# Varying an antibody Fv against NikR

The target is the nickel-binding C-terminal domain of the bacterial transcription factor NikR.

Target sequence: MEERAVGVIAIIIRDRSETANLVNETLAPFADMIIGRMGLPYHERNLNLITLMVDATTDRIGALTGKIGMIEGVTVKSTLAKL

Starting Fv, numbered sequentially along each chain: VH: EVQLVESGGGLVQPGGSLRLSCAASGFTLSEYLMNWVRQAPGKGLEWVGEIIPSEEKDTTHYAESVKGRFTISRDDSKNSLYLQMNSLKTEDTAVYYCARARPGYSDDYFYFLGLDPWGQGTTVTVSS VL: DIVMTQTPLSLSVTPGQPASISCKSSQSELNETASRYLNWVLQKPGQSPQRLIYEASKRFSGVPDRFSGSGSGTDFTLKISRVEAEDVGVYYCMQFGAFLTFGQGTKLEIK

Predicted starting complex, target first:
Amino acid sequence: MEERAVGVIAIIIRDRSETANLVNETLAPFADMIIGRMGLPYHERNLNLITLMVDATTDRIGALTGKIGMIEGVTVKSTLAKL
Amino acid sequence: EVQLVESGGGLVQPGGSLRLSCAASGFTLSEYLMNWVRQAPGKGLEWVGEIIPSEEKDTTHYAESVKGRFTISRDDSKNSLYLQMNSLKTEDTAVYYCARARPGYSDDYFYFLGLDPWGQGTTVTVSS
Amino acid sequence: DIVMTQTPLSLSVTPGQPASISCKSSQSELNETASRYLNWVLQKPGQSPQRLIYEASKRFSGVPDRFSGSGSGTDFTLKISRVEAEDVGVYYCMQFGAFLTFGQGTKLEIK
């Protein structure tokens, strides 16, 4: 019934210990939709980079991206293919 | 037609317990981020908590004012959401609403389409 | 976490006159996506809340064009160009994020 999508979510975190912890806590409930993940601490720019590969309804992906994207110091972008 | 109907409100003494129900029709409740919101008499809307859809474990979050006393749960076979309220205080007196969160997606960005539907609410009165 | 502060908390408006309601977020830094998750809702007397505005400025279907929203980052505004009797109720800003947050509400009455 709900539209499903597969794709990539890019998360860019300004390097703060509290921000990284909050992002990981926010991602945890959505683990079952994450089919792949890559993280990179990029110390030269004081950033943490996370790439997620996801498969879920657009409502679930939207809940994840909304919760992450509203965290101060976090940028979220996505590229999704609708199924 | 999508619809939410709350029930289970009533009069209870401080320290007591009460369980609210929220029956969903027209959609599968377990696929959505569901919320409880309350409104004390003459006051504004206050978020109570949420339940996040998951295949493995339901994750719930609560407002500080109710954490440790309230528990949100879901029964998929009845397409229903519950709010178990323990150790009730007079400050918990309110109309309690359940509501479905609606994120939206357009092109390459996400947005929030608010809470829809809302139930009609069920009244909880905590008084001696 | 995030506190949404509305001003004024009460308005009394002569029919046909404009009204303006402010909603400010306690976030200390500009969030470029905040407007995507900012809604306005109206609770008419004796009713459940109903949706008015999403993405800070877009009207839901059936909402009259006398309602308009604006703002970004931490400051948002709801305007009613010409208040009518049916506009009576309490207006809330609402922001989706880690948790759902409401403003205190602004009660609109007809003078």

All structures and outcomes here are computed predictions, untested by experiment.

## Light CDR1 and heavy CDR2

The first step pairs light S28K with light T33N. Ser28 hydrogen-bonds to target Glu72 through backbone and side chain, while Thr33 bonds to the backbone of target Gly69. Against the starting design, predicted binding is better, so this variant becomes the baseline, the design that further mutations build on. Lys28 keeps only the backbone bond and Asn33 still reaches Gly69, so the contacts don't explain the gain.

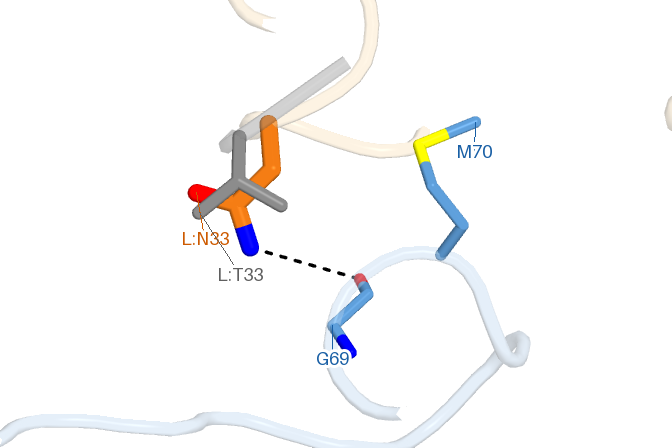
Light T33N beside target Gly69 and Met70, with the old side chain gray, the new one orange and the target blue. Dashes in these pictures mark polar contacts in a single prediction; the description keeps to bonds found in a majority of the models.

Heavy T59E changes a threonine resting on target Pro29. The modelled interface binds worse, so Thr59 stays. Glutamate still meets Pro29, but light CDR1 loses hydrogen bonds to target Met70 and Glu72, perhaps through a shift in the pose.

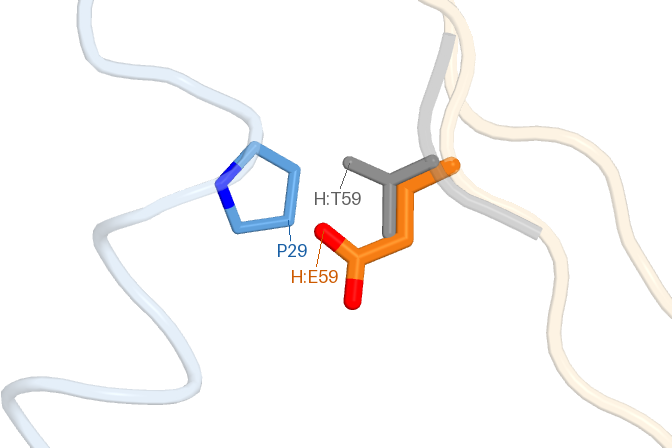
Heavy T59E beside target Pro29.

## Around the target's central helix

Heavy P103G comes with light Q95L. Pro103 lies against target Asp59, Gly62 and Ala63, and Gln95 against target Met70. The pair seems to leave predicted affinity where it was, and neither is kept. Leu95 still touches Met70, while Gly103 trades packing for a backbone hydrogen bond to Asp59, possibly an even exchange.

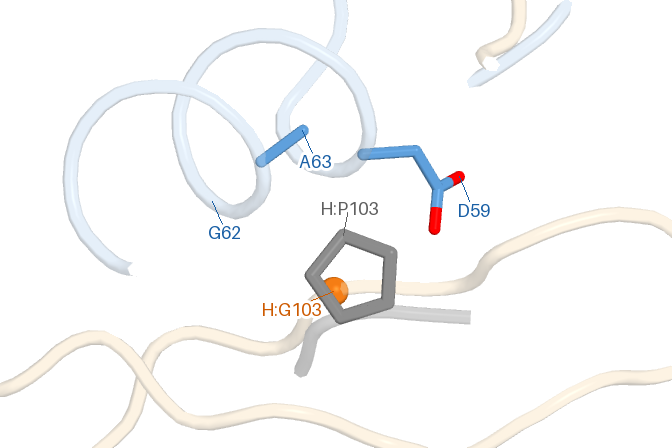
Heavy P103G with target Asp59, Gly62 and Ala63.

Light E29Y replaces a glutamate that touches target Glu72 and bonds to it through the backbone, despite their shared charge. Adopting it would be expected to cost binding, so Glu29 stays. Tyrosine settles on target Met70 instead, which probably fails to repay the lost hold on Glu72.

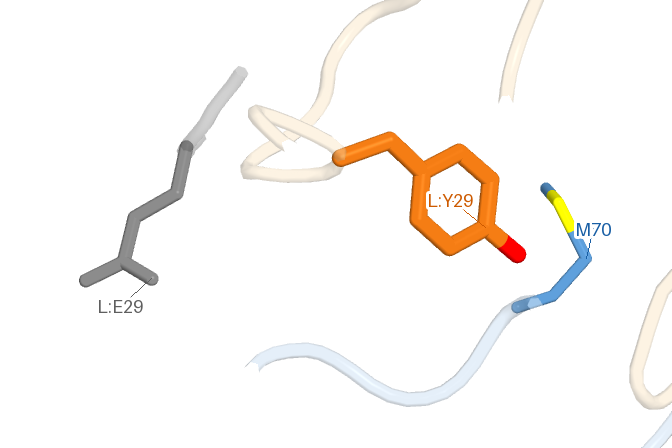
Light E29Y near target Met70, with the old binder laid onto the new pose.

## Heavy CDR2

Heavy P53E alters a proline whose backbone hydrogen-bonds to target Arg60. Compared with the baseline, predicted binding is worse, and proline remains. The backbone bond survives, but the new carboxylate sits near target Asp32, where repulsion is likely.

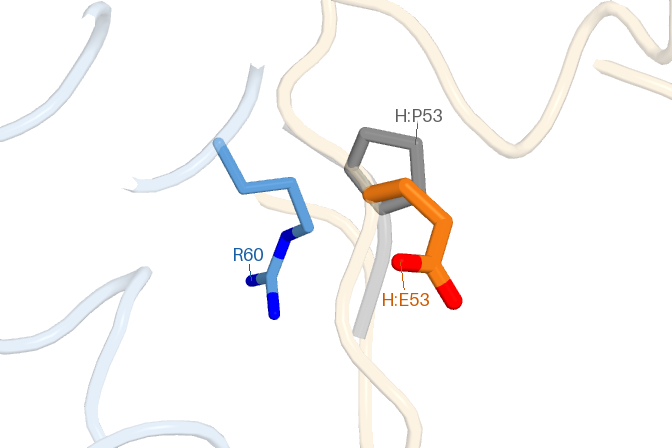
Heavy P53E beside target Arg60.

Heavy E50W swaps out a glutamate that forms a salt bridge with target Lys67. The computed interface binds far worse, and the mutation is dropped. No reliable pose emerges, but trading a charge partner for a bulky ring is a plausible cause.

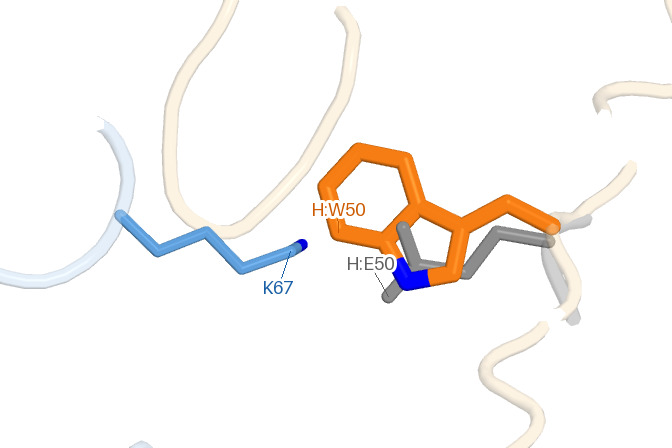
Heavy E50W near target Lys67, with the variant laid onto the earlier design's pose.

## Light CDR3

Light A98L enlarges an alanine whose contact is a backbone hydrogen bond to target Lys67. Predicted affinity comes out far higher, and Leu98 joins the baseline. It keeps that bond and reaches target Leu22, Thr26 and Ile71. The branched side chain probably buries a largely nonpolar patch that alanine is too short to cover.

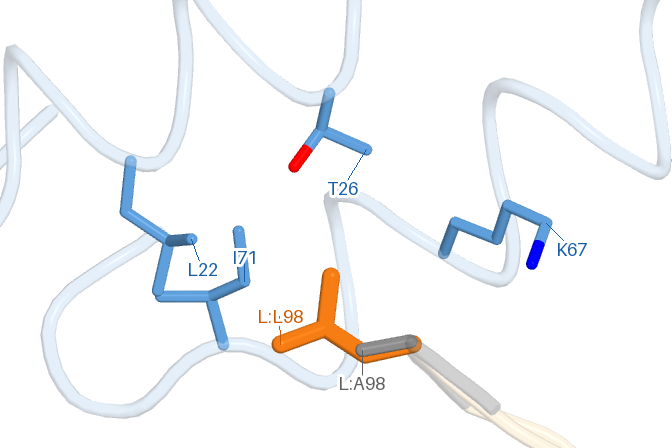
Light A98L with target Leu22, Thr26, Lys67 and Ile71.

## The target's acidic residues

Heavy Y32K is paired with light E29R. Tyr32 hydrogen-bonds to target Glu2 and lies against it and Asp59. In this baseline, Glu29 supplements its Glu72 contacts with a salt bridge to target Arg14 and a bond to the backbone of target Gly73. Taking on both would weaken predicted binding, so neither is kept.

Lys32 forms a salt bridge with Glu2, as does Arg29 with target Asp15 and Glu72. However, the Arg14 bridge disappears, along with the one from heavy Arg102 to Asp59. The losses may outweigh the gains, though neither mutation can be singled out.

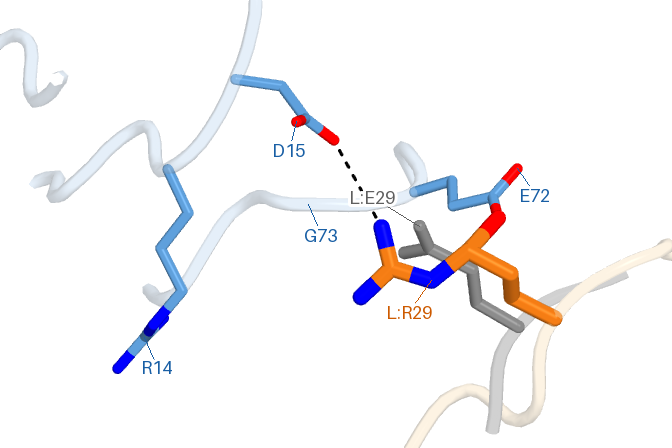
Light E29R with target Arg14, Asp15, Glu72 and Gly73.

Heavy E31D shortens an acidic side chain near target Glu2. Predicted binding is equivalent to the baseline's, and Glu31 stays. Aspartate only grazes target Thr57 and Arg60, suggesting that this position contributes little.

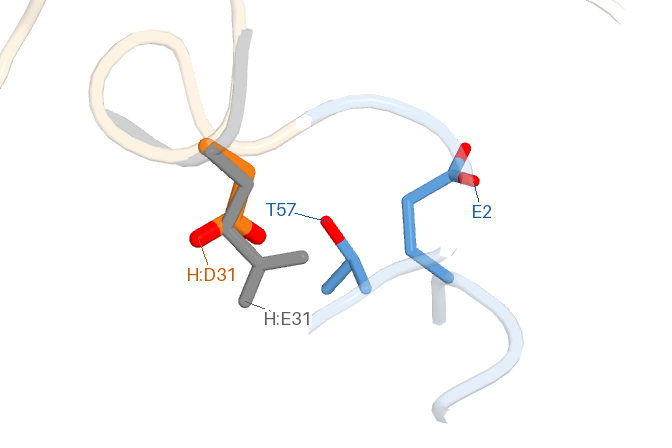
Heavy E31D with target Glu2 and Thr57.

Heavy R102E reverses the charge of the arginine that pairs with target Asp59. The modelled interface binds far worse, so arginine is retained. Glutamate finds no lasting contact, probably because this acidic spot suits a long, positive side chain.

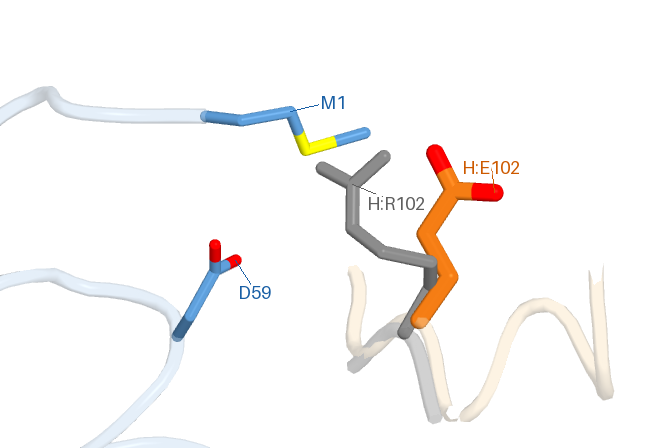
Heavy R102E with target Met1 and Asp59.

Heavy Y32E replaces the ring lying on target Glu2 and Asp59. Computed affinity appears unmoved, and Tyr32 stays. Glutamate lands near both acids, and heavy Arg102 loses its salt bridge. New contacts may compensate: heavy Pro103, Asp108 and Phe110 reach target Ala63, Leu80 and Ser78, respectively.

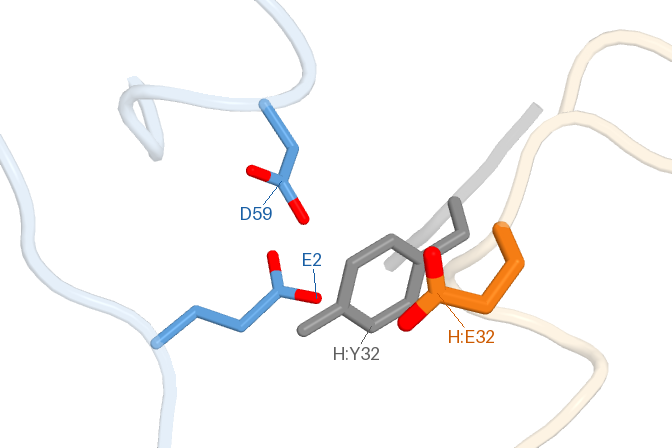
Heavy Y32E with target Glu2 and Asp59.

## Packing around target Lys67

Light F96M changes a ring that covers target Ala63, Gly66 and Lys67. The swap would bring a large predicted loss of binding, so it is set aside. Methionine touches only Gly66, suggesting that a flexible chain cannot match a flat ring on this helix face.

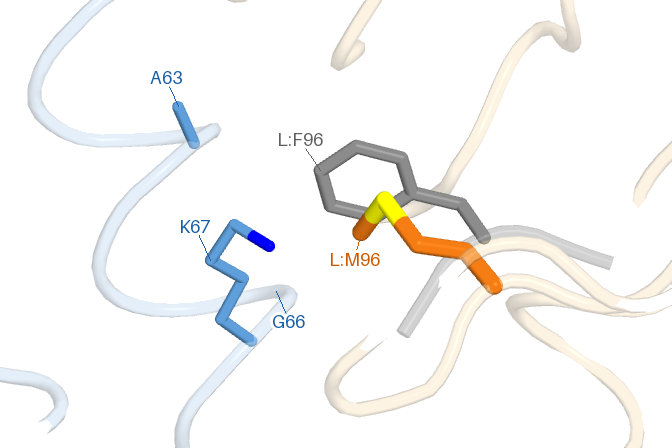
Light F96M with target Ala63, Gly66 and Lys67.

Heavy I52M replaces an isoleucine nestled against target Pro29 and Phe30. Its predicted binding falls below the baseline's, and Ile52 stays. Methionine keeps those contacts and adds Lys67, but light Phe96 loses target Ala63 and light Leu98 loses target Thr26. The longer chain may disturb the fit elsewhere.

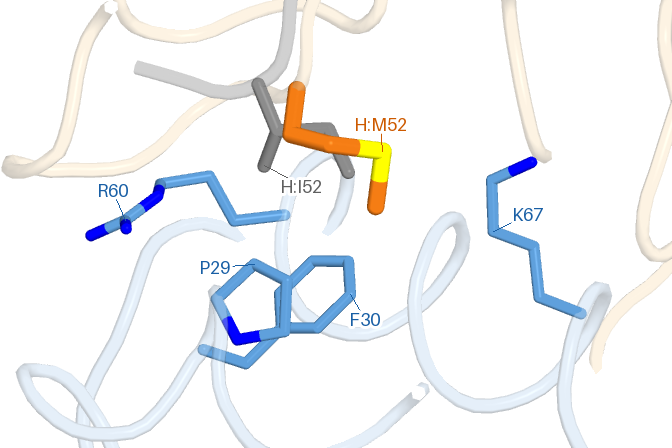
Heavy I52M with target Pro29, Phe30, Arg60 and Lys67.

## Heavy CDR3

Heavy R102I puts a nonpolar residue in place of target Asp59's salt-bridge partner. The interface is predicted to bind far worse, and Arg102 stays. The pose is too uncertain to read, but with glutamate also faring badly, arginine's charge and reach both plausibly matter.

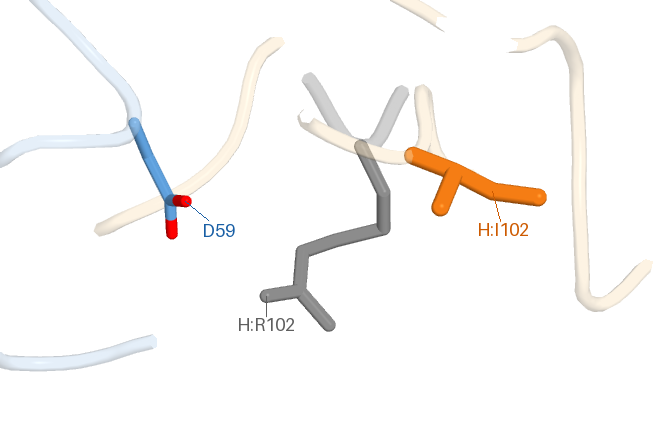
Heavy R102I near target Asp59.

Heavy P103F replaces a proline that now touches target Asp59 and Gly62. Expected affinity is far higher, and Phe103 enters the baseline. It covers Ala63 as well and bonds to Asp59 through its backbone, while heavy Leu33, Arg102 and Phe110 gain packing. Glycine makes the same bond in its paired step without a net gain, so the likelier cause is the ring lying over small helix residues.

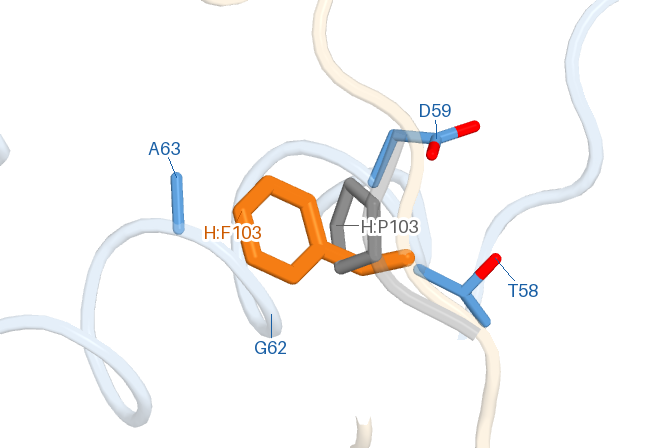
Heavy P103F with target Thr58, Asp59, Gly62 and Ala63.

Heavy F103W and heavy Y105V change that ring and a tyrosine that touches target Leu80 and bonds to the backbone of Ser78 and Leu80. Together they would make no real difference to predicted binding, and neither is kept. Tryptophan extends to target Gly66, while valine meets target Thr58 and Leu80 without the hydrogen bonds. The effects may cancel, or both may be small.

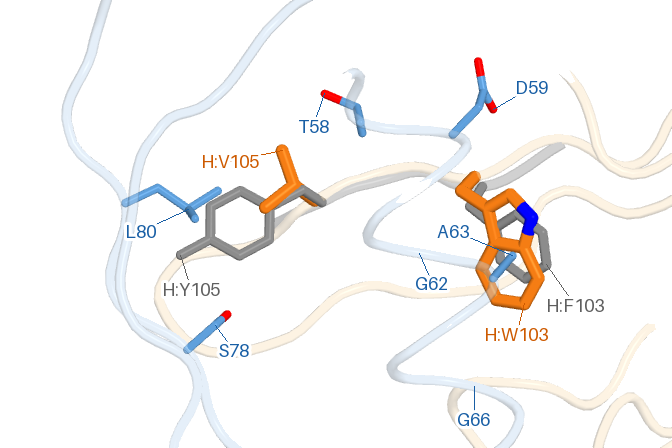
Heavy F103W and Y105V with target Thr58, Asp59, Gly62, Ala63, Gly66, Ser78 and Leu80.

## Light CDR1 at target Glu72

Light K28S restores serine where lysine now only brushes target Glu72. Predicted binding matches the baseline, which keeps Lys28. Serine regains its backbone and side-chain bonds to Glu72, apparently to little effect. This hints that light T33N matters more in the first step, although it is never tested alone.

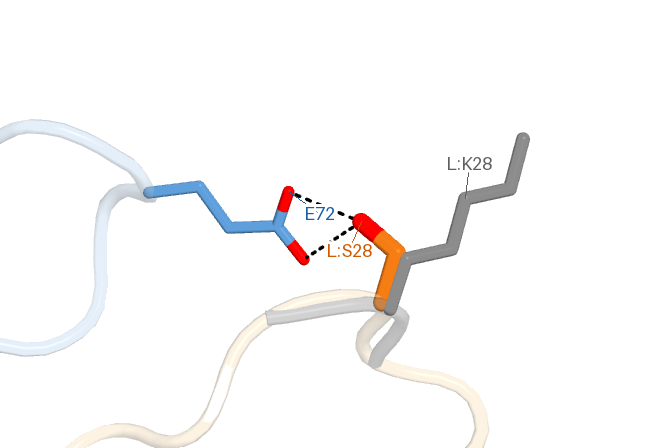
Light K28S beside target Glu72.

## The whole interface

The best design of the series carries light S28K, T33N and A98L plus heavy P103F. It has a confidently modelled interface and is predicted to bind far better than the start.

Final Fv: VH: EVQLVESGGGLVQPGGSLRLSCAASGFTLSEYLMNWVRQAPGKGLEWVGEIIPSEEKDTTHYAESVKGRFTISRDDSKNSLYLQMNSLKTEDTAVYYCARARFGYSDDYFYFLGLDPWGQGTTVTVSS VL: DIVMTQTPLSLSVTPGQPASISCKSSQKELNENASRYLNWVLQKPGQSPQRLIYEASKRFSGVPDRFSGSGSGTDFTLKISRVEAEDVGVYYCMQFGLFLTFGQGTKLEIK

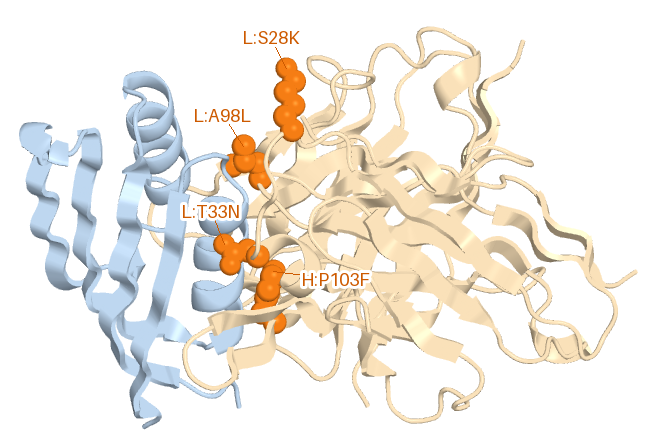
The final complex, with the target pale blue, the binder pale orange and side chains that differ from the start as orange spheres.

The predictions favor broad nonpolar packing on and beside the target helix running from Thr58 to Met70. That means an aromatic ring at heavy 103 over target Gly62 and Ala63, phenylalanine at light 96 over target Gly66 and Lys67, and leucine at light 98 against target Leu22, Thr26 and Ile71. They also favor matched charges, with heavy Glu50 facing target Lys67 and heavy Arg102 facing target Asp59.

Heavy Ile52 and light Glu29 are preferred to the alternatives tried, while heavy 31, heavy 32 and light 28 tolerate some change. The predictions argue against glutamate at heavy 53 or 59, and against adding a contact at the expense of established ones elsewhere.